Biochemist: The target is a nucleotidyltransferase domain-containing protein from Bacillota, and the binder is a 72-residue minibinder.

Target: MGQYQQKTPEFLIEYVKRISTILQDDFIAAKLYGSFARGEQTDDSDIDIVIFTKKTQDQYISLMKKIVDVTMEYNDKYNVWISPVFQNYELFKQREKIVPYYQNIQKEGIRIG

Starting binder: DIREEIRKLRALIKFVEKQVKKWKRIIKEEENHEDGDPGEIEEDMKILKALEEFLKELRKMFRKVREMMKKM

Predicted starting complex, target first:
Amino acid sequence: MGQYQQKTPEFLIEYVKRISTILQDDFIAAKLYGSFARGEQTDDSDIDIVIFTKKTQDQYISLMKKIVDVTMEYNDKYNVWISPVFQNYELFKQREKIVPYYQNIQKEGIRIG
Amino acid sequence: DIREEIRKLRALIKFVEKQVKKWKRIIKEEENHEDGDPGEIEEDMKILKALEEFLKELRKMFRKVREMMKKM
Repeated sequence: MGQYQQKTPEFLIEYVKRISTILQDDFIAAKLYGSFARGEQTDDSDIDIVIFTKKTQDQYISLMKKIVDVTMEYNDKYNVWISPVFQNYELFKQREKIVPYYQNIQKEGIRIG
Repeated sequence: DIREEIRKLRALIKFVEKQVKKWKRIIKEEENHEDGDPGEIEEDMKILKALEEFLKELRKMFRKVREMMKKM
């Protein structure tokens, strides 16, 4: 383990791979953000993950149950609180200069898939 | 098992609530910005409305299941 391995827990990488399998070609990327990305997490902190997609969130309503089932599986197994959100990538790119929520993700986000 | 299905339904409601909260924040931030685009705000409002309708359906389902458990 070198000094550059300040890094995402392996189970989060596995989790995102499971999510990408569900989303298939609609999956673009995932980022860790919030307190976990800043290294400020406590034992009670959510693990905030944004999942960037080609489609908008209203088009994923049918898949939300599957995403939640996988999320519960990892939360139970690792005793954590993974808290994912969907984000259309093109909308994010269009608005990242003016929307503080997106600016925070751009500034502090850590690519995990 | 009915208890596991209730747990899954609560988790789904929480997930959708986070999506709704996120879109409300994004829309408010767009409205507050001088360069915010009304067309983009309207588009985001459509996404929010669809999610709110889904959340309403989920909450209705949760109440129904909870009432069924009281009768058991």

The structures and binding effects discussed here are all computed, not measured. The starting binder is the first reference. What happens with the mutant Q19R/E40K, which puts a positive charge on each of the binder's two helices?

Structural biologist: Predicted binding is about unchanged, so the reference stays. In helix 1, Q19 packs against the target's V85 and hydrogen-bonds to the backbone of P84 and F86. R19 keeps V85 and the F86 backbone, and swaps P84 for Q87. In helix 2, E40 forms a salt bridge with the target's R95. K40 cannot, having the same charge as R95, but it still packs there. Gains and losses may offset each other.

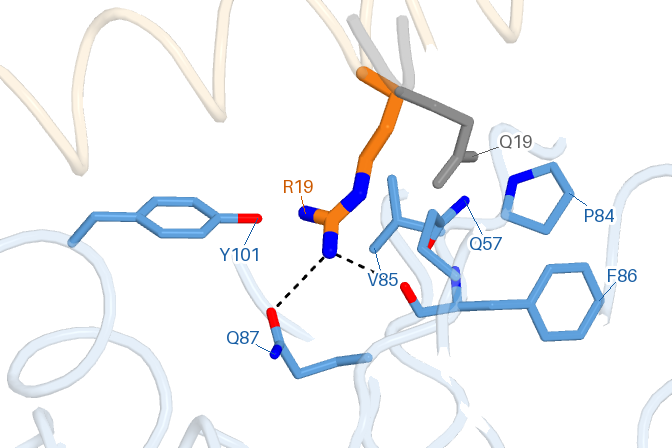
Binder substitution Q19R in close-up, old side chain gray and new one orange, with target residues including V85, F86 and Q87 in blue. Here and below, any dashes link polar atoms that lie close in one sampled model; the discussion ignores those that don't recur across predictions.

Biochemist: Position 19 again, alone this time: Q19Y, an aromatic residue with a hydroxyl group.

Structural biologist: This mutant is inferior by the score, and the reference is kept. The contacts do not explain why. Y19 packs on the target's M64, V85 and F86, more surface than Q19 covers, and keeps a hydrogen bond to the F86 backbone. It does lose the one to P84, but so does R19, without a clear penalty in its double mutant.

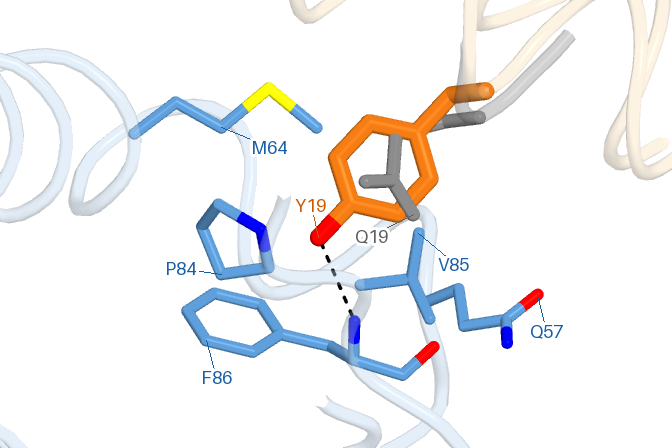
Binder substitution Q19Y in close-up, with target residues M64, P84, V85 and F86 among those drawn.

Biochemist: Next is K18Q, also in helix 1, which removes a positive charge.

Structural biologist: Predicted affinity hardly moves, and the reference stands. K18 makes a salt bridge with the target's D48, hydrogen-bonds to S83 and packs on S83 and V85. Q18 is uncharged, so it cannot form the salt bridge, and it only grazes S83. The model seems to place little value on these contacts, though they don't show why.

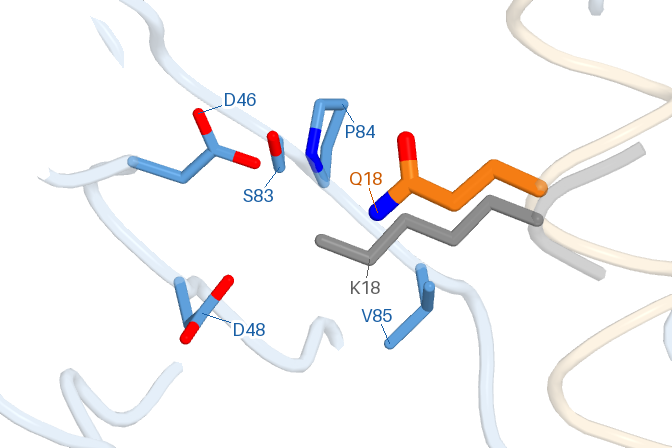
Binder substitution K18Q in close-up, with target residues D46, D48, S83, P84 and V85.

Biochemist: What about two greasy rings in helix 1, K18F/K22F?

Structural biologist: There is no clear predicted gain or loss, so neither substitution is carried forward. F18 still packs on the target's S83 and V85 but gives up the salt bridge with D48. K22 packs on V85 and Y101 and hydrogen-bonds to Q87 and the F86 backbone; F22 keeps the packing alone. Phenylalanine's side chain cannot hydrogen-bond, so packing may be making up for the lost polar contacts.

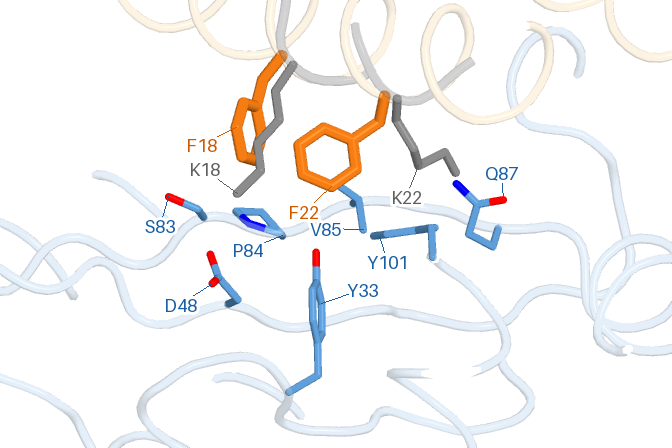
Binder substitutions K18F and K22F in close-up, with target residues including D48, S83, V85, Q87 and Y101.

Biochemist: Now E29Y/E43L, with one substitution in each helix, both replacing an acid.

Structural biologist: The mutant comes out level with the reference, which remains in place. E29 packs on the target's V99 and P100 and hydrogen-bonds to the Y101 backbone. Y29 holds the same packing and bonds to the I98 backbone instead. L43 packs on L91, which E43 scarcely meets. Tyrosine can both pack and hydrogen-bond, which may be why it substitutes well enough for E29.

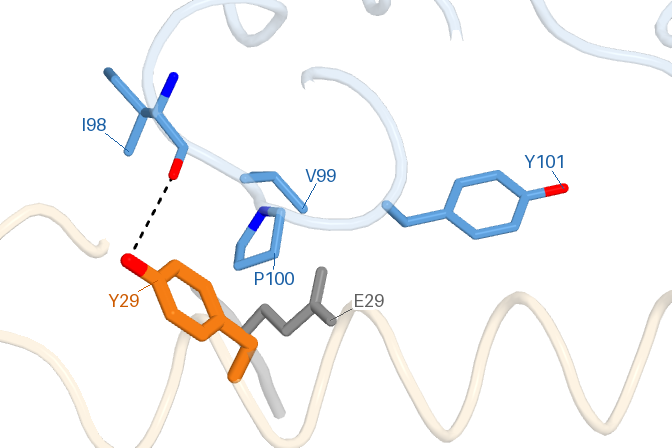
Binder substitution E29Y in close-up, with target residues I98, V99, P100 and Y101.

Biochemist: Consider E4D/F54L: a shorter acid near the start of helix 1, and a smaller greasy residue in helix 2.

Structural biologist: Predicted binding is much the same, and the reference does not change. E4 makes only slight contact with the target's M72, and D4 makes none that lasts. F54 packs on I61 and M64, whereas L54 has no steady contact. Elsewhere the binder's L12 gains packing on M72, which may offset some of the loss.

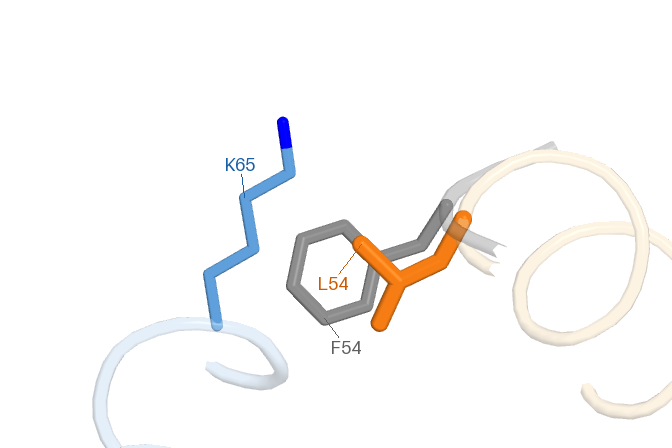
Binder substitution F54L in close-up, the old binder laid onto the new pose, with target residue K65.

Biochemist: K8E reverses a charge in the first half of helix 1. How does it fare?

Structural biologist: Predicted binding is weaker, and K8 is retained. K8 packs on the target's M72 even though it lies near K65, a like charge. On charge alone, glutamate might look better beside K65, yet E8 makes no steady contact with the target. The loss of lysine's long side chain from M72 may matter more than relief from K65.

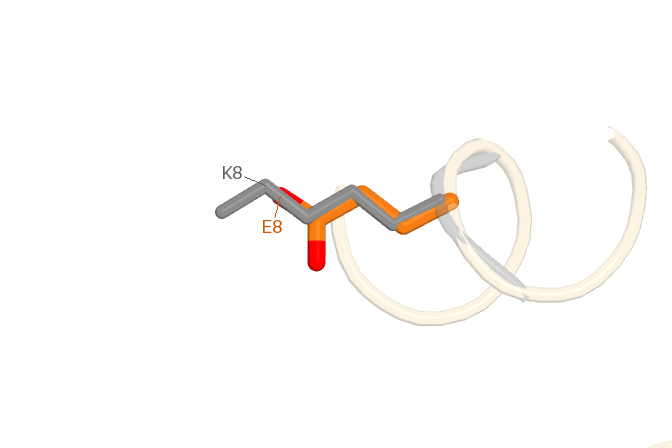
Binder substitution K8E in close-up, the old binder laid onto the new pose, with no target residue close enough to be drawn.

Biochemist: Then I26N/E30D, later in helix 1: a greasy residue turned polar, and an acid shortened.

Structural biologist: That pair is inferior by the score, and the reference holds. I26 packs on the target's V99, Y101 and Y102; N26 packs only on Y101 and hydrogen-bonds to Y102. E30 makes a salt bridge with R95, which the shorter D30 just about reaches without forming it. Both changes weaken contacts, so the loss cannot be pinned on either one.

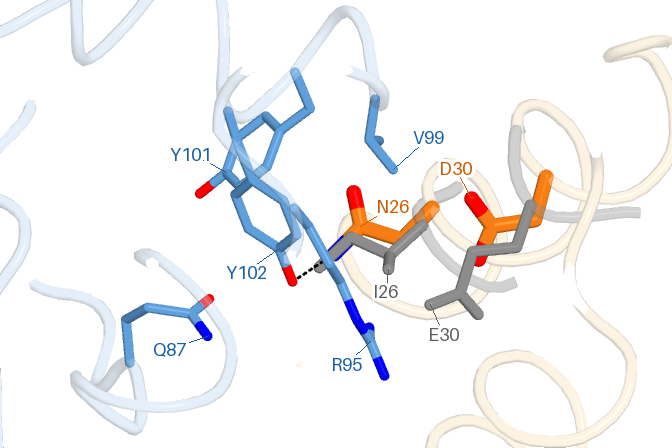
Binder substitutions I26N and E30D in close-up, with target residues Q87, R95, V99, Y101 and Y102.

Biochemist: Back to helix 2 for F54I, a ring exchanged for a smaller branched side chain.

Structural biologist: Predicted affinity is essentially unaltered, so F54 stays in the reference. F54 packs on the target's I61 and M64, and I54 retains M64. Isoleucine is smaller but still greasy, which may be enough here. Nearby, the binder's K46 picks up a salt bridge with D58.

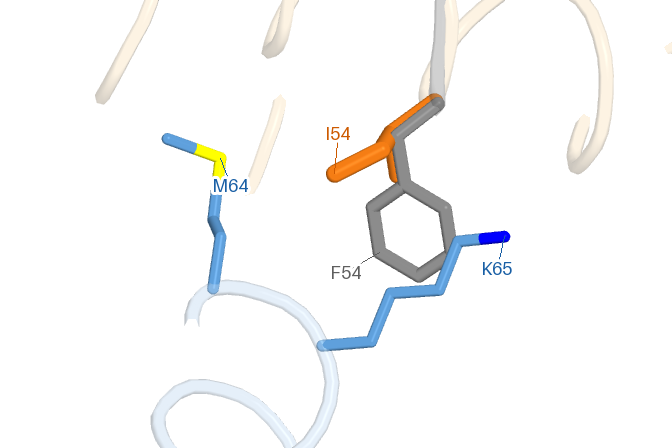
Binder substitution F54I in close-up, the old binder laid onto the new pose, with target residues M64 and K65.

Biochemist: And E29M, which swaps the acid at 29 for a flexible, uncharged side chain?

Structural biologist: It ranks level with the reference, which is left as it was. M29 keeps packing on the target's P100 but loses V99 and the hydrogen bond to the Y101 backbone. Methionine's greasy side chain suits a proline surface, which may balance the missing polar contact.

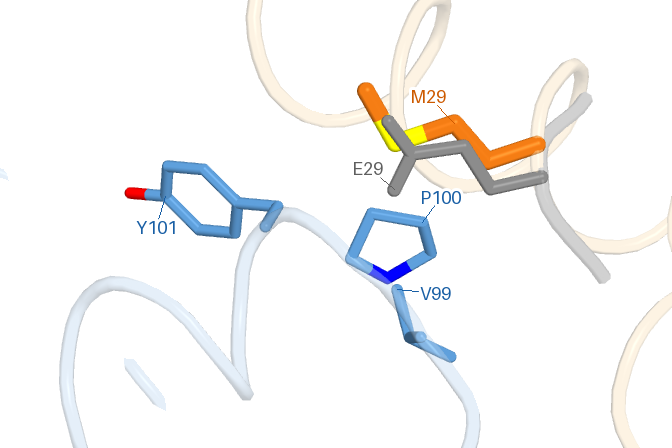
Binder substitution E29M in close-up, with target residues V99, P100 and Y101.

Biochemist: A11L puts a bulkier greasy residue in helix 1. What does that do?

Structural biologist: Very little: predicted binding stays about the same, and A11 is kept. A11 packs on the target's M72, while L11 packs on W81 instead. One greasy contact replaces another, which may be why the larger side chain brings no benefit.

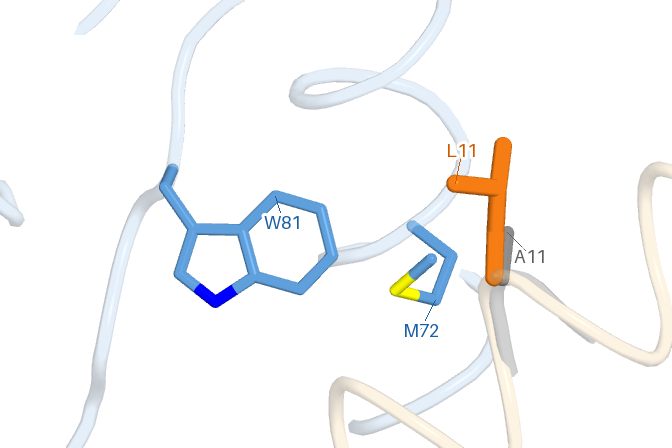
Binder substitution A11L in close-up, the old binder laid onto the new pose, with target residues M72 and W81.

Biochemist: Position 40 returns on its own as E40Q, which removes the charge but nearly keeps the size.

Structural biologist: No meaningful difference is predicted, and E40 remains. Q40 still packs on the target's R95 and hydrogen-bonds to Q94, but being neutral it cannot keep the salt bridge with R95. The packing and new hydrogen bond may compensate.

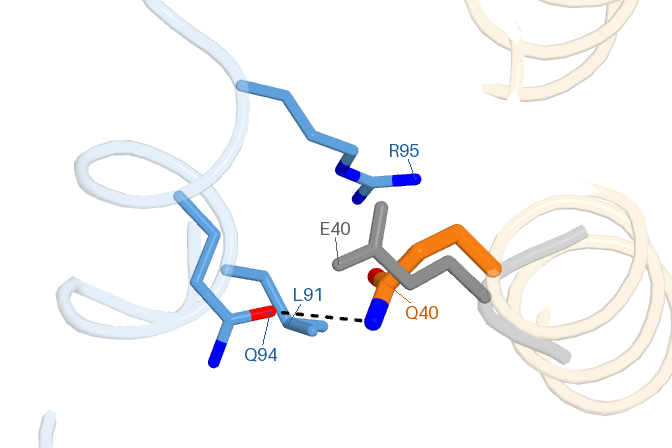
Binder substitution E40Q in close-up, with target residues L91, Q94 and R95.

Biochemist: I47R places a long, charged side chain in helix 2 where a greasy one was.

Structural biologist: Here there is a large predicted loss, and the reference keeps I47. I47 packs on the target's T56, and R47 makes only marginal contact with it. Replacing a compact greasy residue with a bulky charge probably disrupts the fit, though one lost contact seems small for so large an effect.

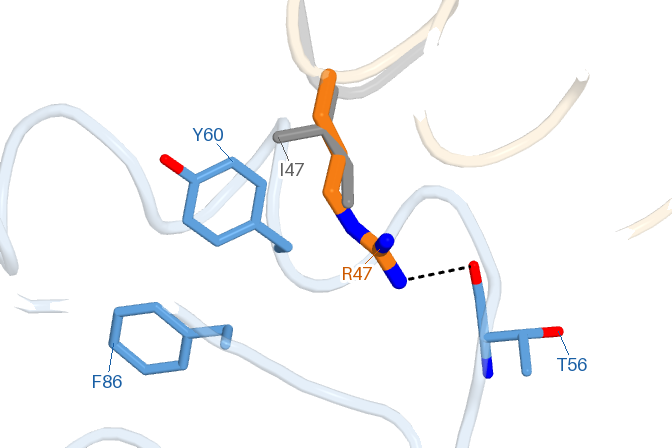
Binder substitution I47R in close-up, the old binder laid onto the new pose, with target residues T56, Y60 and F86.

Biochemist: Next, Q19F/E30G: a ring at 19, and no side chain at all at 30.

Structural biologist: By the score, the mutant and the reference are about equal, so the reference persists. F19 packs on the target's Y60, M64, V85 and F86 but loses Q19's hydrogen bonds to the backbone. G30 abandons the salt bridge with R95. Added aromatic packing may offset the lost polar contacts, but the pair doesn't separate the two effects.

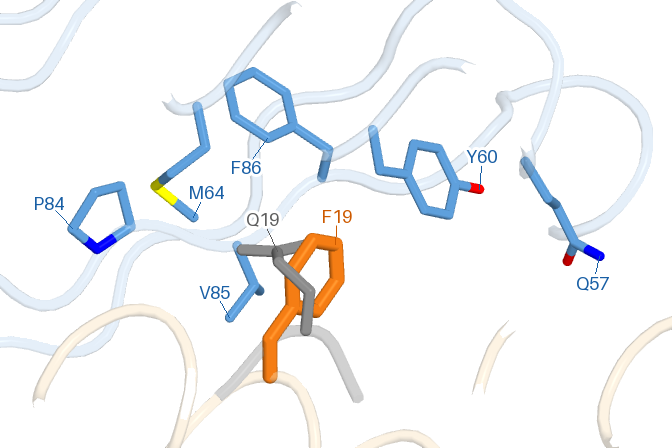
Binder substitution Q19F in close-up, with target residues including Y60, M64, V85 and F86.

Biochemist: L12P/D44Y changes both helices, with a proline inside helix 1.

Structural biologist: Predicted binding is far weaker, and neither substitution is kept. The whole binder shifts on the target. P12 packs on M72 instead of M64, and Y44 trades the salt bridge with R95 for a hydrogen bond to Y102. The binder's E29 also loses P100 and the Y101 backbone. Proline tends to break helices, so it is a plausible cause, but D44Y was not tested apart from it.

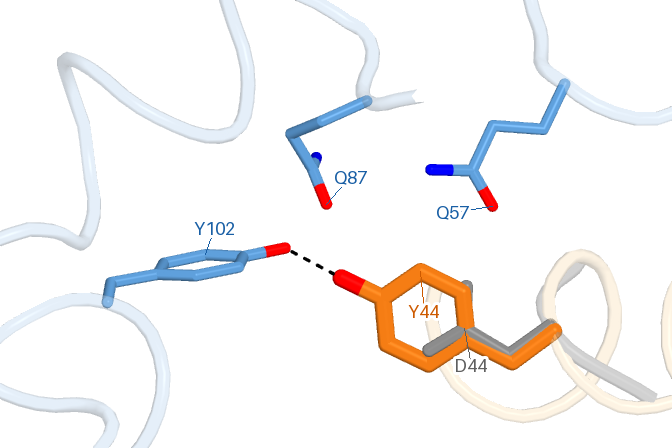
Binder substitution D44Y in close-up, the old binder laid onto the new pose, with target residues Q57, Q87 and Y102.

Biochemist: K22R keeps the positive charge in helix 1 but changes the group carrying it.

Structural biologist: This mutant is superior by the score and becomes the new reference, so R22 is carried forward. K22 already packs on the target's V85 and Y101 and hydrogen-bonds to Q87 and the F86 backbone. R22 keeps all of that, and adds packing on Q87 and a hydrogen bond to Y101. Arginine's larger polar end may let it do more at once.

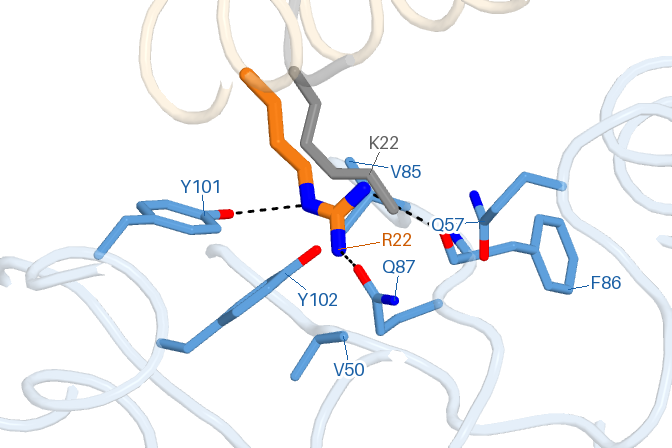
Binder substitution K22R in close-up, with target residues including V85, F86, Q87, Y101 and Y102.

Biochemist: Starting from that reference, R22Y/W23N puts a ring at 22 and takes one away at 23.

Structural biologist: Predicted affinity increases again, and both substitutions enter the reference. Y22 packs on the target's V85, Q87 and Y101 and hydrogen-bonds to Q87, giving up the bonds to Y101 and the F86 backbone. W23 packs on Q57, which N23 hardly meets. Tyrosine combines aromatic packing with a polar group, which may suit this patch, but the gain belongs to the pair.

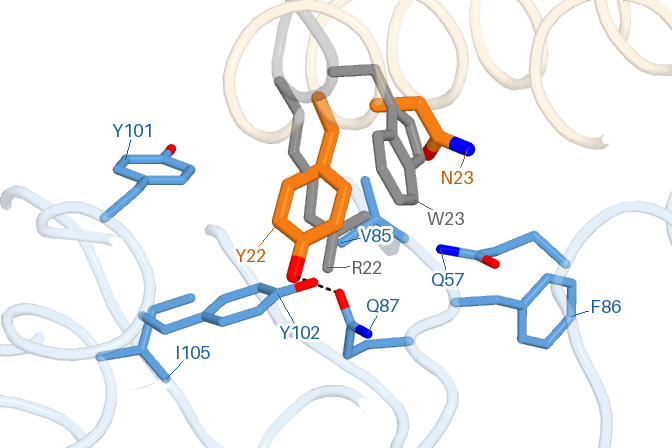
Binder substitutions R22Y and W23N in close-up, with target residues including Q57, V85, Q87 and Y101.

Biochemist: With Y22 and N23 in place, what of N23S/E29L?

Structural biologist: Predicted binding weakens, so N23 and E29 stay. S23 has no steady contact, and N23 had little to lose. E29 packs on the target's V99, P100 and Y101 and hydrogen-bonds to the Y101 backbone; L29 keeps only V99. Leucine cannot replace that hydrogen bond, a possible reason for the loss, though the two substitutions are not separated.

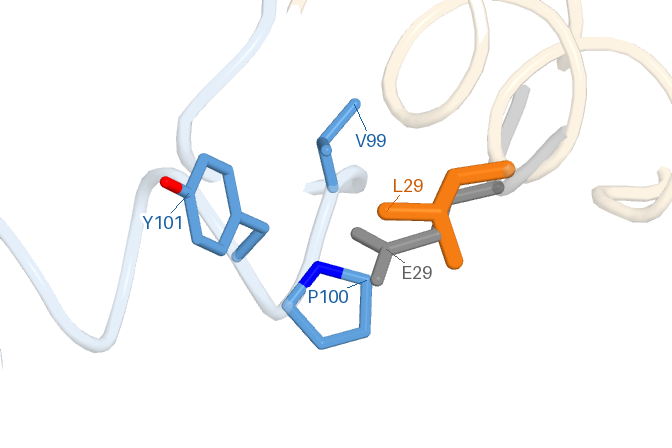
Binder substitution E29L in close-up, with target residues V99, P100 and Y101.

Biochemist: Which design is best overall, and how does it differ from the starting one?

Structural biologist: The best is the reference carrying Y22 and N23, in place of the original K22 and W23. Its predicted binding is far stronger than the starting binder's.

Best binder: DIREEIRKLRALIKFVEKQVKYNKRIIKEEENHEDGDPGEIEEDMKILKALEEFLKELRKMFRKVREMMKKM

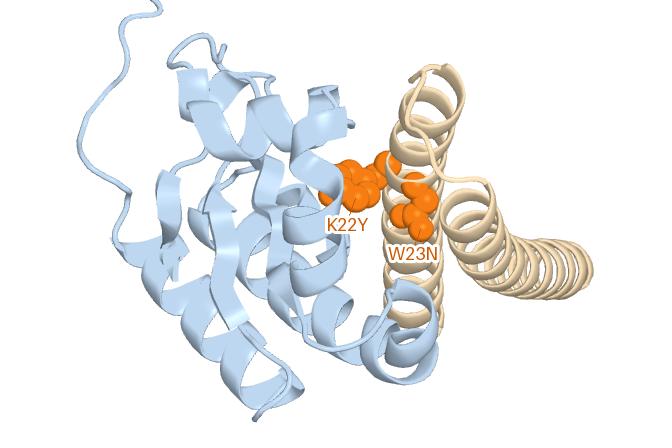
The whole final complex, target pale blue and binder pale orange, with the side chains that differ from the start shown as orange spheres.

Biochemist: So what does this target want from a binder?

Structural biologist: The predictions favor a helix 1 that lays greasy and mixed-character side chains along the target, with helix 2 supporting it. Position 22 stands out. It faces the target's V85, Q87 and Y101, and favors a side chain that both packs and hydrogen-bonds: arginine improves on lysine, and tyrosine does better still, though only alongside W23N. Phenylalanine, tested with K18F, brings no gain.

Position 47, beside T56, favors a greasy residue and should not take arginine. Position 54, near I61 and M64, tolerates isoleucine, and apparently leucine. Position 8 favors lysine over glutamate, despite the target's K65 nearby. I26 is best kept greasy against V99, Y101 and Y102, although its polar replacement was tested only with E30D.

Charge matters less than the contacts suggest. Losing the salt bridge from K18 to D48, or from E40 to R95, costs little in the predictions. E29 tolerates methionine, while leucine appears only in a weaker pair. At 19, tyrosine alone is unfavorable, but phenylalanine in a pair is neutral, so aromatics there are not ruled out. Proline within helix 1 is best avoided, with the caution that it was tested only together with D44Y.